The target is an inhibitor I9 domain-containing protein from Sordariomycetes.

Target sequence: MPTYIVTCKDDASPEQVESAKQHAKDQGGKITHEYSLIKGFAVEYPSDAVQTLESHEHVKAVEADQEVRTQ

Starting antibody Fv, numbered sequentially along each chain (H: heavy, L: light; target residues carry no prefix): VH: QVQLQQSGPRLVRPSQTLSLTCAISGDSVKRFLTLWSWIRQSPSRGLEWLGRTWYVKQWSNDYAVSVKSRITVNPDTSRNQFTLQLNSVTPEDTALYYCARILLDEDALPTGGDYWGQGTLVTVSS VL: QSALTQPASVSGSPGQSITISCTGTSSDVEISDYVSWYQQHPDKAPKVLLYEVSKRASGVSSRFSGSKSGNTASLTISGLQAEDQADYHCSSLGSNREIVFGGGTKLTVL

Folding the sequences together gives this model.
Amino acid sequence: MPTYIVTCKDDASPEQVESAKQHAKDQGGKITHEYSLIKGFAVEYPSDAVQTLESHEHVKAVEADQEVRTQ
Amino acid sequence: QVQLQQSGPRLVRPSQTLSLTCAISGDSVKRFLTLWSWIRQSPSRGLEWLGRTWYVKQWSNDYAVSVKSRITVNPDTSRNQFTLQLNSVTPEDTALYYCARILLDEDALPTGGDYWGQGTLVTVSS
Amino acid sequence: QSALTQPASVSGSPGQSITISCTGTSSDVEISDYVSWYQQHPDKAPKVLLYEVSKRASGVSSRFSGSKSGNTASLTISGLQAEDQADYHCSSLGSNREIVFGGGTKLTVL
Repeated sequence: MPTYIVTCKDDASPEQVESAKQHAKDQGGKITHEYSLIKGFAVEYPSDAVQTLESHEHVKAVEADQEVRTQ
Repeated sequence: QVQLQQSGPRLVRPSQTLSLTCAISGDSVKRFLTLWSWIRQSPSRGLEWLGRTWYVKQWSNDYAVSVKSRITVNPDTSRNQFTLQLNSVTPEDTALYYCARILLDEDALPTGGDYWGQGTLVTVSS
Repeated sequence: QSALTQPASVSGSPGQSITISCTGTSSDVEISDYVSWYQQHPDKAPKVLLYEVSKRASGVSSRFSGSKSGNTASLTISGLQAEDQADYHCSSLGSNREIVFGGGTKLTVL
């Protein structure tokens, strides 16, 4: 499964960020990292199901994790 | 090599808006998982982080609670720069202002500020 | 008051080792694992020395090392040199995803 970077909305509470993470896990995703400085996480997730992350009410954006390695 | 070049006025009157620009060379303001940040320094309060902008498919901002009601940090992709606006300034906003790049590592952990602008001393006075 | 407490000043002689502490100001607020240390010479921007408690930034001498124990992070400078005379700042991650700084420590090399 590819890894995706999920960012939550700017006004999301800690509980709402946790809700987005739990939703991803409930859909068979594996959380690989939790960000300390931004509201977000990295998750291994089926590429054909990414819309279920993007549609979550507290999720702002979902992006494939290909650019993290260029640093 | 990465360079951050600051510009903006050094004297601002109370109640006006402080505006500074940080121009980026050797990197892109849209660089993935990169926190483009403003930090100020004063004798009474030392270093204070003010806020940041960053891009993951769309722009996001985080601001320090102490200035959240007055601050805006805006990217400008066409000029490869980002700006600070701080509204309704008082003499307590007098400080040396820096822009800085903060990268997240491959595990998305902060690596500290590795490139800083040269600093702009802004005085808020009548 | 700063969220992080540093001594206002420390001093040492060339060749000695010195340690600068950085402590959270509340028993309910711990210094995070995202502690960074910055060196600042007069009229210069801060320069990152360490991040994530103990990781050295690129080009930083192994004379600079970091550790954390409980609610206190420490910067140790071994083999003290005249050019190490500067201000040193710690930072950590605060509760609102804010970066918080210590008050700074002036190091004098005698």

All structures and outcomes here are computed predictions, and none has been checked by experiment.

## Mutant 1: tyrosine and aspartate

Q: What do H:S60Y in CDR-H2 and H:E106D in CDR-H3 do together?

A: They are predicted to make little difference, so the starting design remains the reference, the best so far. Neither antibody can be placed reliably on the target, leaving no contacts to interpret.

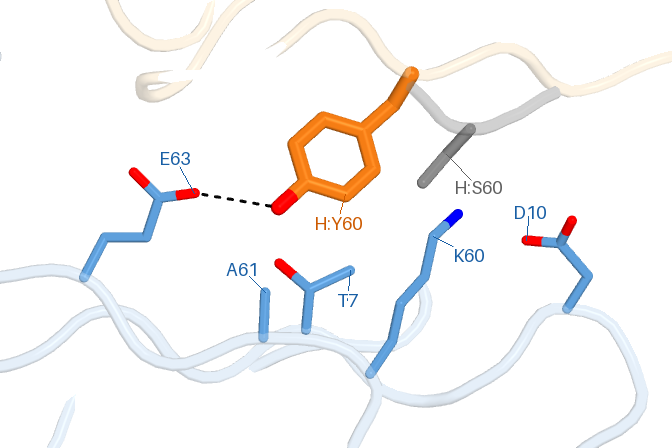
H:S60Y, with the old side chain gray, the new one orange, and target residues including T7, K60 and A61 blue. Here and below, any dashes link polar atoms that lie close in one sampled model; the discussion ignores those that don't recur across predictions.

## Mutant 2: arginine to tyrosine

Q: How does H:R52Y, trading a CDR-H2 charge for a ring, fare?

A: The calculation disfavors it, and the reference stays. The binding mode is still uncertain, so contacts cannot say why.

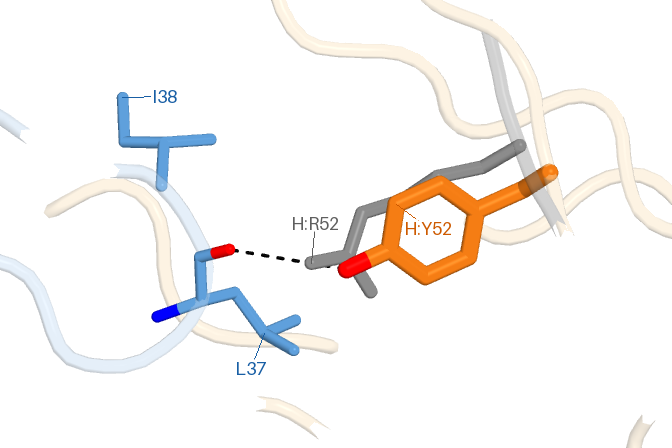
H:R52Y with target L37 and I38.

## Mutant 3: valine to tyrosine

Q: What about a ring further along that loop, H:V56Y?

A: This change is predicted to be harmful and is dropped. Again, there is no dependable model to explain it.

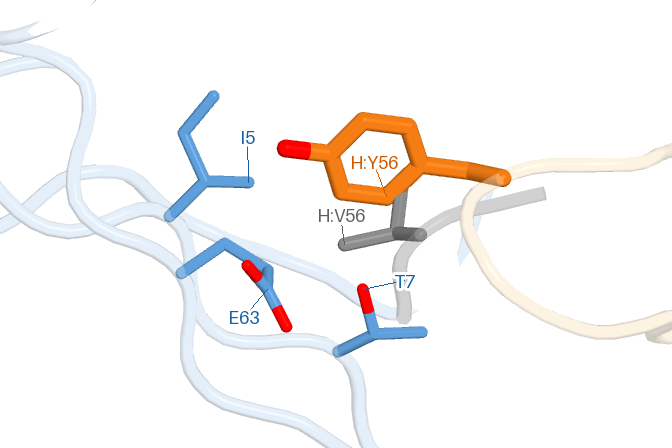
H:V56Y with target I5, T7 and E63.

## Mutant 4: phenylalanine to leucine

Q: What happens when H:F32L removes a ring from CDR-H1?

A: It is strongly favored by the calculation and becomes the reference. The antibody now has a credible position on the target, with H:L32 resting against E63. The smaller, branched side chain may fit where the ring could not.

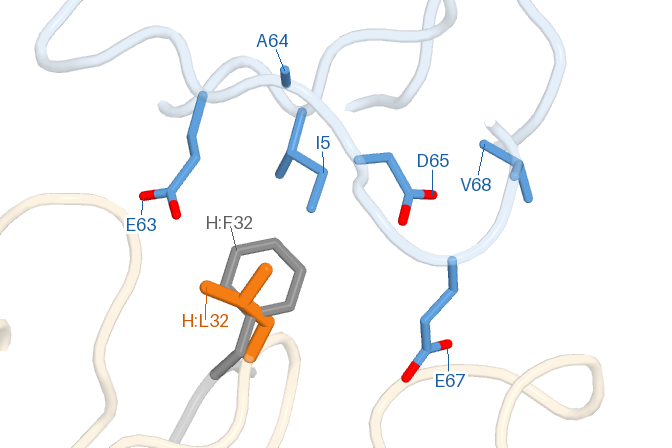
H:F32L with target residues including I5, E63 and D65.

## Mutant 5: phenylalanine and leucine

Q: How do H:L35F in CDR-H1 and H:R52L in CDR-H2 compare with the reference?

A: The pair is predicted to be very harmful and is discarded. H:F35 reaches I38 as well as L37, but H:L52 gives up both the arginine's packing against L37 and its hydrogen bond to that residue's backbone. Lost reach at H:52 is a plausible cause, though the changes are not separated.

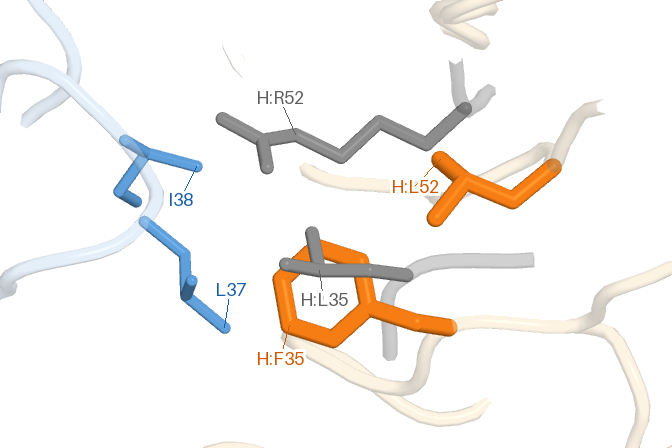
H:L35F and H:R52L with target L37 and I38.

## Mutant 6: histidine and glycine

Q: What follows from H:Y55H in CDR-H2 plus H:L109G in CDR-H3?

A: The calculation favors them, and both enter the reference. The contacts do not explain why: H:55 only grazes E63 before and after, and H:109 has no lasting contact either way. Elsewhere, L:R97 even loses hydrogen bonds to the backbone of Y35 and S36 and approaches the like-charged K39.

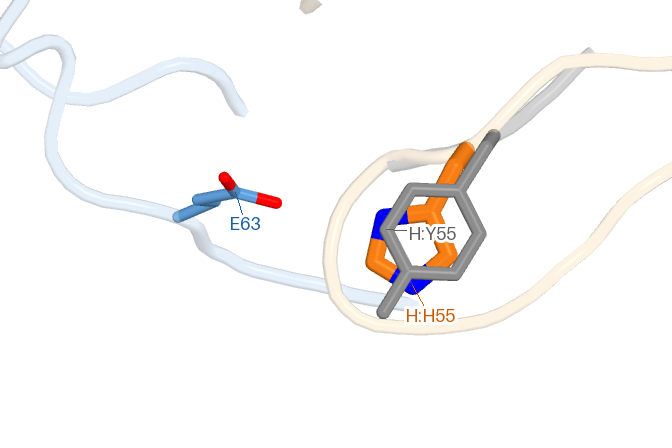
H:Y55H with target E63.

## Mutant 7: valine and phenylalanine

Q: What if H:L35V in CDR-H1 comes with H:G113F in CDR-H3?

A: This combination is predicted to be helpful and becomes the reference. H:L35 only brushes L37 and I38, whereas H:V35 sits against L37. H:113 makes no stable target contact in either form. Meanwhile H:W54 gains a hydrogen bond to T7, H:V56 meets A61, and H:R52 regains packing against L37. The smaller valine may let CDR-H2 settle closer, but either change could be responsible.

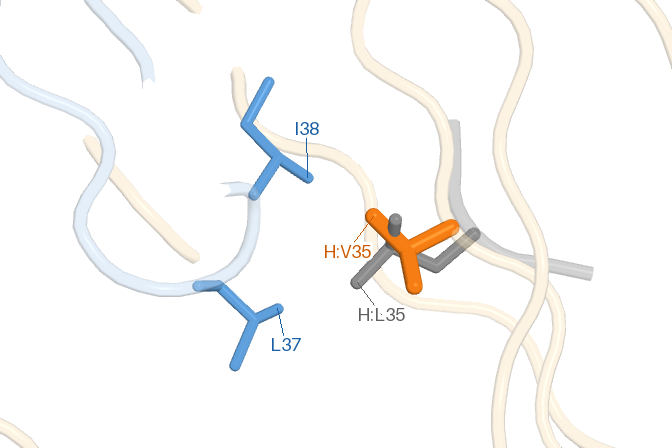
H:L35V with target L37 and I38.

## Mutant 8: tryptophan and asparagine

Q: How does the model respond to H:L33W in CDR-H1 and H:E106N in CDR-H3?

A: It strongly disfavors them, so neither is kept. H:33 holds on to Y35 but exchanges I5 for V68, and H:106 swaps packing against H33 for a backbone hydrogen bond. The antibody shifts, and H:L32 loses I5, E63 and D65. Tryptophan may be too bulky here, though it is not tested alone.

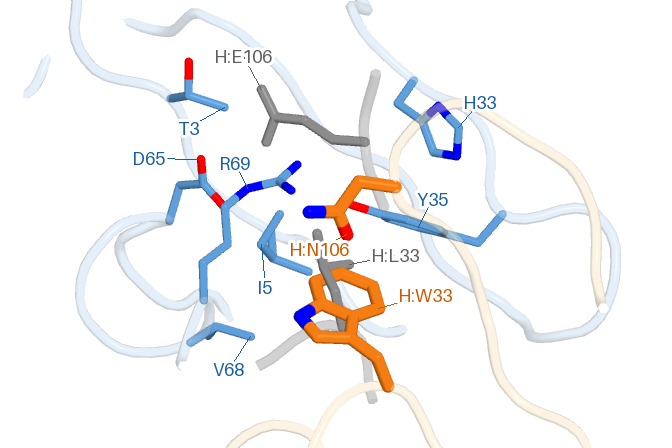
H:L33W and H:E106N with target residues including I5, H33, Y35 and V68.

## Mutant 9: tryptophan to glutamate

Q: What does an acid in CDR-H2, H:W59E, do?

A: It is predicted to be very harmful, and the reference stands. The backbone hydrogen bond to K60 survives, but H:W54 loses its bond to T7, and H:V56 leaves I5 and T7. This suggests that the tryptophan side chain supports the loop's shape.

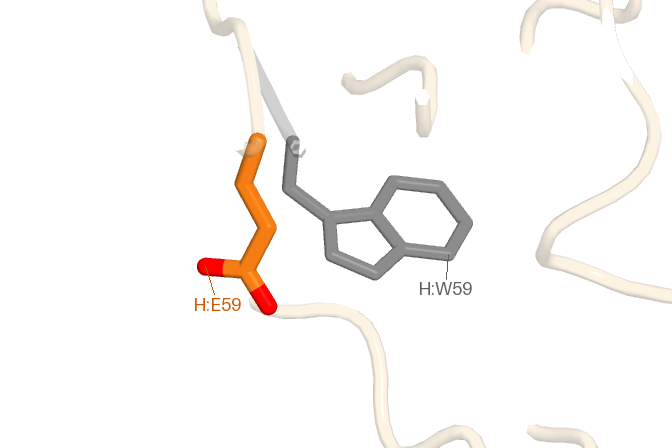
H:W59E, with no target residue near enough to draw.

## Mutant 10: serine and glutamine

Q: Where do H:V35S in CDR-H1 and H:E106Q in CDR-H3 lead?

A: The calculation strongly disfavors this mutant, which is set aside. H:35 loses its contact with L37, H:106 loses its contact with target H33, and the bond from H:W54 to T7 disappears. A small polar serine probably suits the hydrophobic L37 poorly, but the glutamine may share the blame.

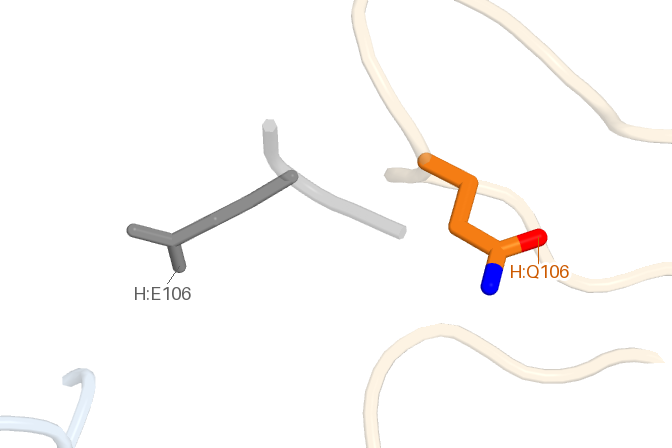
H:E106Q, with the old binder overlaid on the new pose and no target residue near enough to draw.

## Mutant 11: arginine to glutamine

Q: What is the effect of L:R97Q in CDR-L3?

A: It is predicted to be harmless but no advance, so the reference stays. The arginine lies against S36 and the like-charged K39, while glutamine merely skims S36 and L37. Relief from repulsion may offset the lost packing.

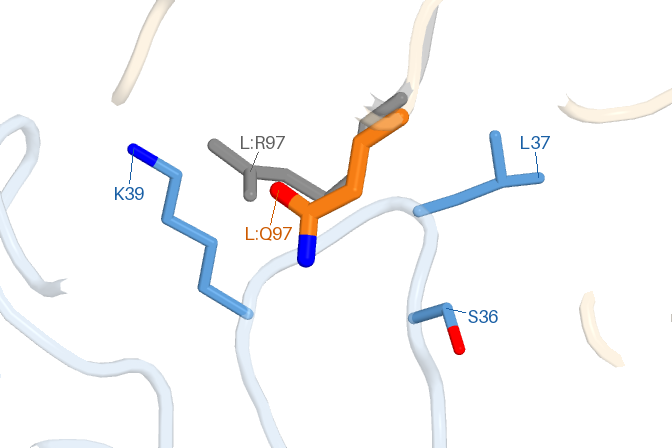
L:R97Q with target S36, L37 and K39.

## Mutant 12: two lysines

Q: How does CDR-H2 take H:R52K together with H:S60K?

A: The pair is strongly disfavored by the calculation and is dropped. H:K52 still touches L37 but lacks the hydrogen bond to its backbone. H:S60 hydrogen-bonds to target K60, whereas H:K60 lies against that lysine and bonds to T7, which H:W54 releases. Adjacent positive charges and competition for T7 could both be costly.

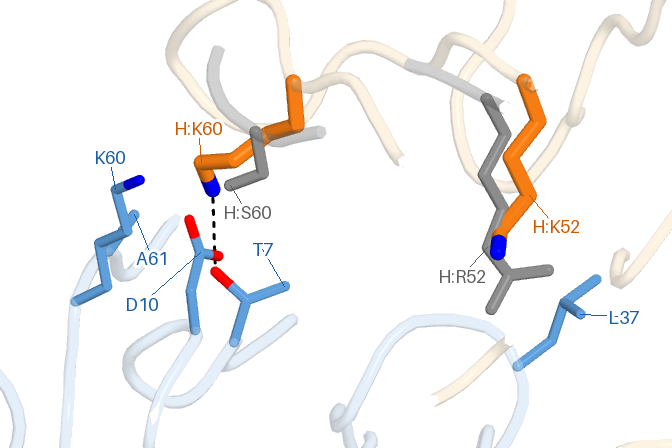
H:S60K and H:R52K with target residues including T7, L37 and K60.

## Mutant 13: lysine and alanine

Q: And if H:R52K is paired with H:Q58A in the same loop?

A: These changes are predicted to be harmless, without displacing the reference. H:K52 again keeps its L37 packing without the hydrogen bond, and H:58 goes from resting on A61 to grazing K60 and A61. That bond therefore looks dispensable, which points to H:S60K as the likelier problem in the previous mutant.

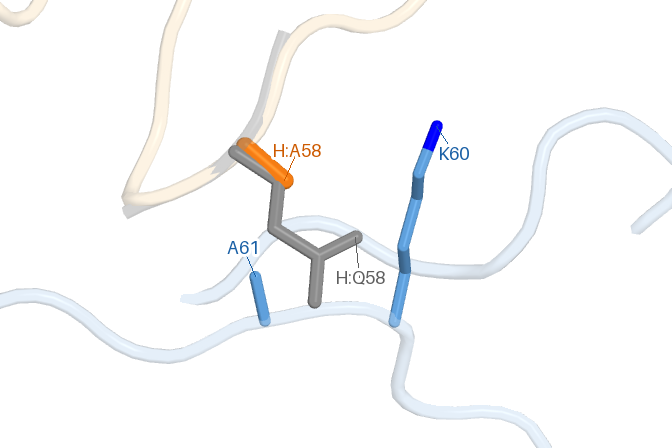
H:Q58A with target K60 and A61.

## Mutant 14: serine and leucine

Q: What comes of H:R52S and H:V56L, both in CDR-H2?

A: The predicted harm is large, and neither is retained. H:S52 no longer reaches L37. H:V56 nestles among I5, T7, A61 and V62, but leucine meets only I5 and E63, and H:W54 loses its T7 bond. Serine may be too short, leucine too large, or both.

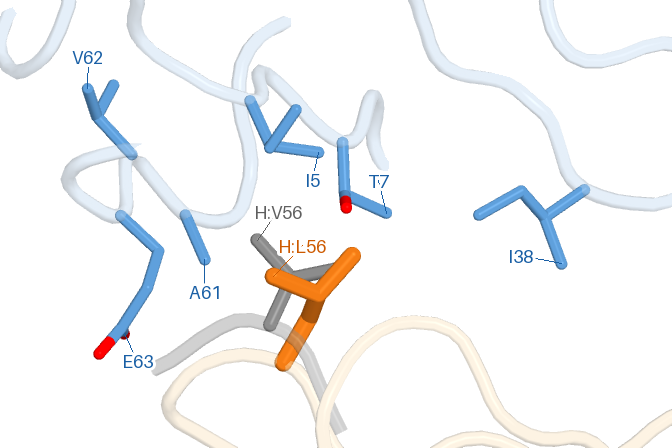
H:V56L with target residues including I5, T7, A61, V62 and E63.

## Mutant 15: methionine and tryptophan

Q: How do H:I102M and H:L104W play out in CDR-H3?

A: The calculation strongly disfavors them, leaving the reference unchanged. Methionine has only a glancing contact with L37, where isoleucine packs. H:W104 keeps the leucine's partners, Y35, L37 and I38, but CDR-H2 loses contacts with T7, A61 and V62. Extra bulk may tilt the antibody, although neither change is isolated.

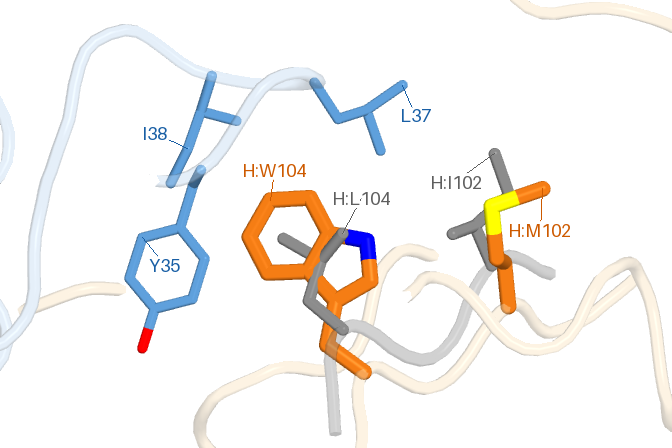
H:L104W and H:I102M with target Y35, L37 and I38.

## Mutant 16: arginine to tryptophan

Q: What does a large ring in CDR-L3, L:R97W, bring?

A: The calculation neither favors nor disfavors it, and the reference holds. Tryptophan keeps S36 and K39, adds P14 and V17, and removes the like-charge pairing. However, H:V35 leaves L37 and H:V56 leaves A61 and V62, so gains and losses may cancel.

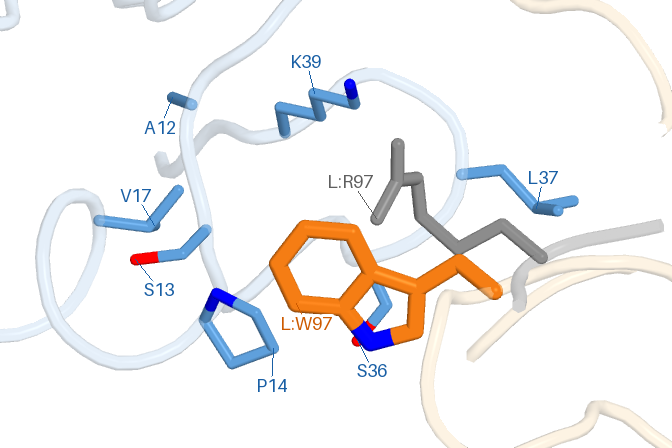
L:R97W with target residues including P14, V17, S36 and K39.

## What the predictions favor

The best design overall is mutant 7, strongly favored over the start by the calculation. It carries H:F32L, H:L35V, H:Y55H, H:L109G and H:G113F.

Its sequence: VH: QVQLQQSGPRLVRPSQTLSLTCAISGDSVKRLLTVWSWIRQSPSRGLEWLGRTWHVKQWSNDYAVSVKSRITVNPDTSRNQFTLQLNSVTPEDTALYYCARILLDEDAGPTGFDYWGQGTLVTVSS VL: QSALTQPASVSGSPGQSITISCTGTSSDVEISDYVSWYQQHPDKAPKVLLYEVSKRASGVSSRFSGSKSGNTASLTISGLQAEDQADYHCSSLGSNREIVFGGGTKLTVL

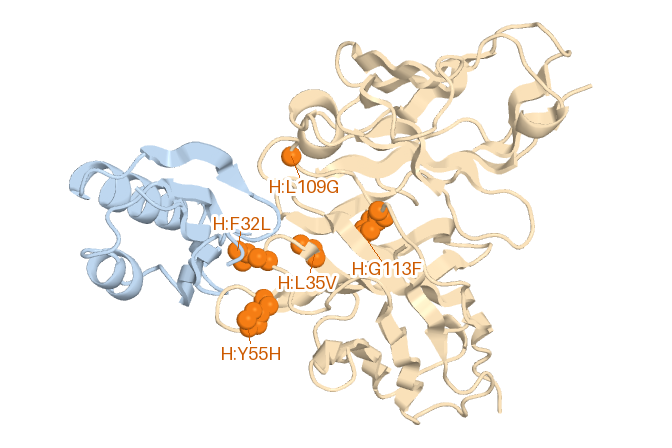
The whole final complex, with the target pale blue, the binder pale orange and side chains that differ from the start as orange spheres.

The predictions favor modestly sized aliphatic side chains across two patches. Around the target's L37 loop, H:V35, H:I102, H:L104 and L:I99 gather on L37, with H:L104 also covering Y35 and I38. On the strands, H:L32, H:L33 and H:V56 share I5, and H:V56 extends to T7, A61 and V62.

CDR-H2 supplies the hydrogen bonds: H:W54 to T7, H:S60 to K60, and backbone bonds from H:K57 to E63 and H:W59 to K60. The H:W54 bond vanishes in many strongly disfavored mutants, so it looks worth preserving. H:52 appears to need a long side chain that reaches L37, either arginine or lysine, while L:97 is tolerant.

The predictions argue against phenylalanine at H:32, tyrosine at H:52 or H:56, and glutamate in place of H:W59. With less certainty, because these changes come in pairs, they also discourage tryptophan at H:33 or H:104, serine at H:35, and lysine at H:60 beside the target's own K60.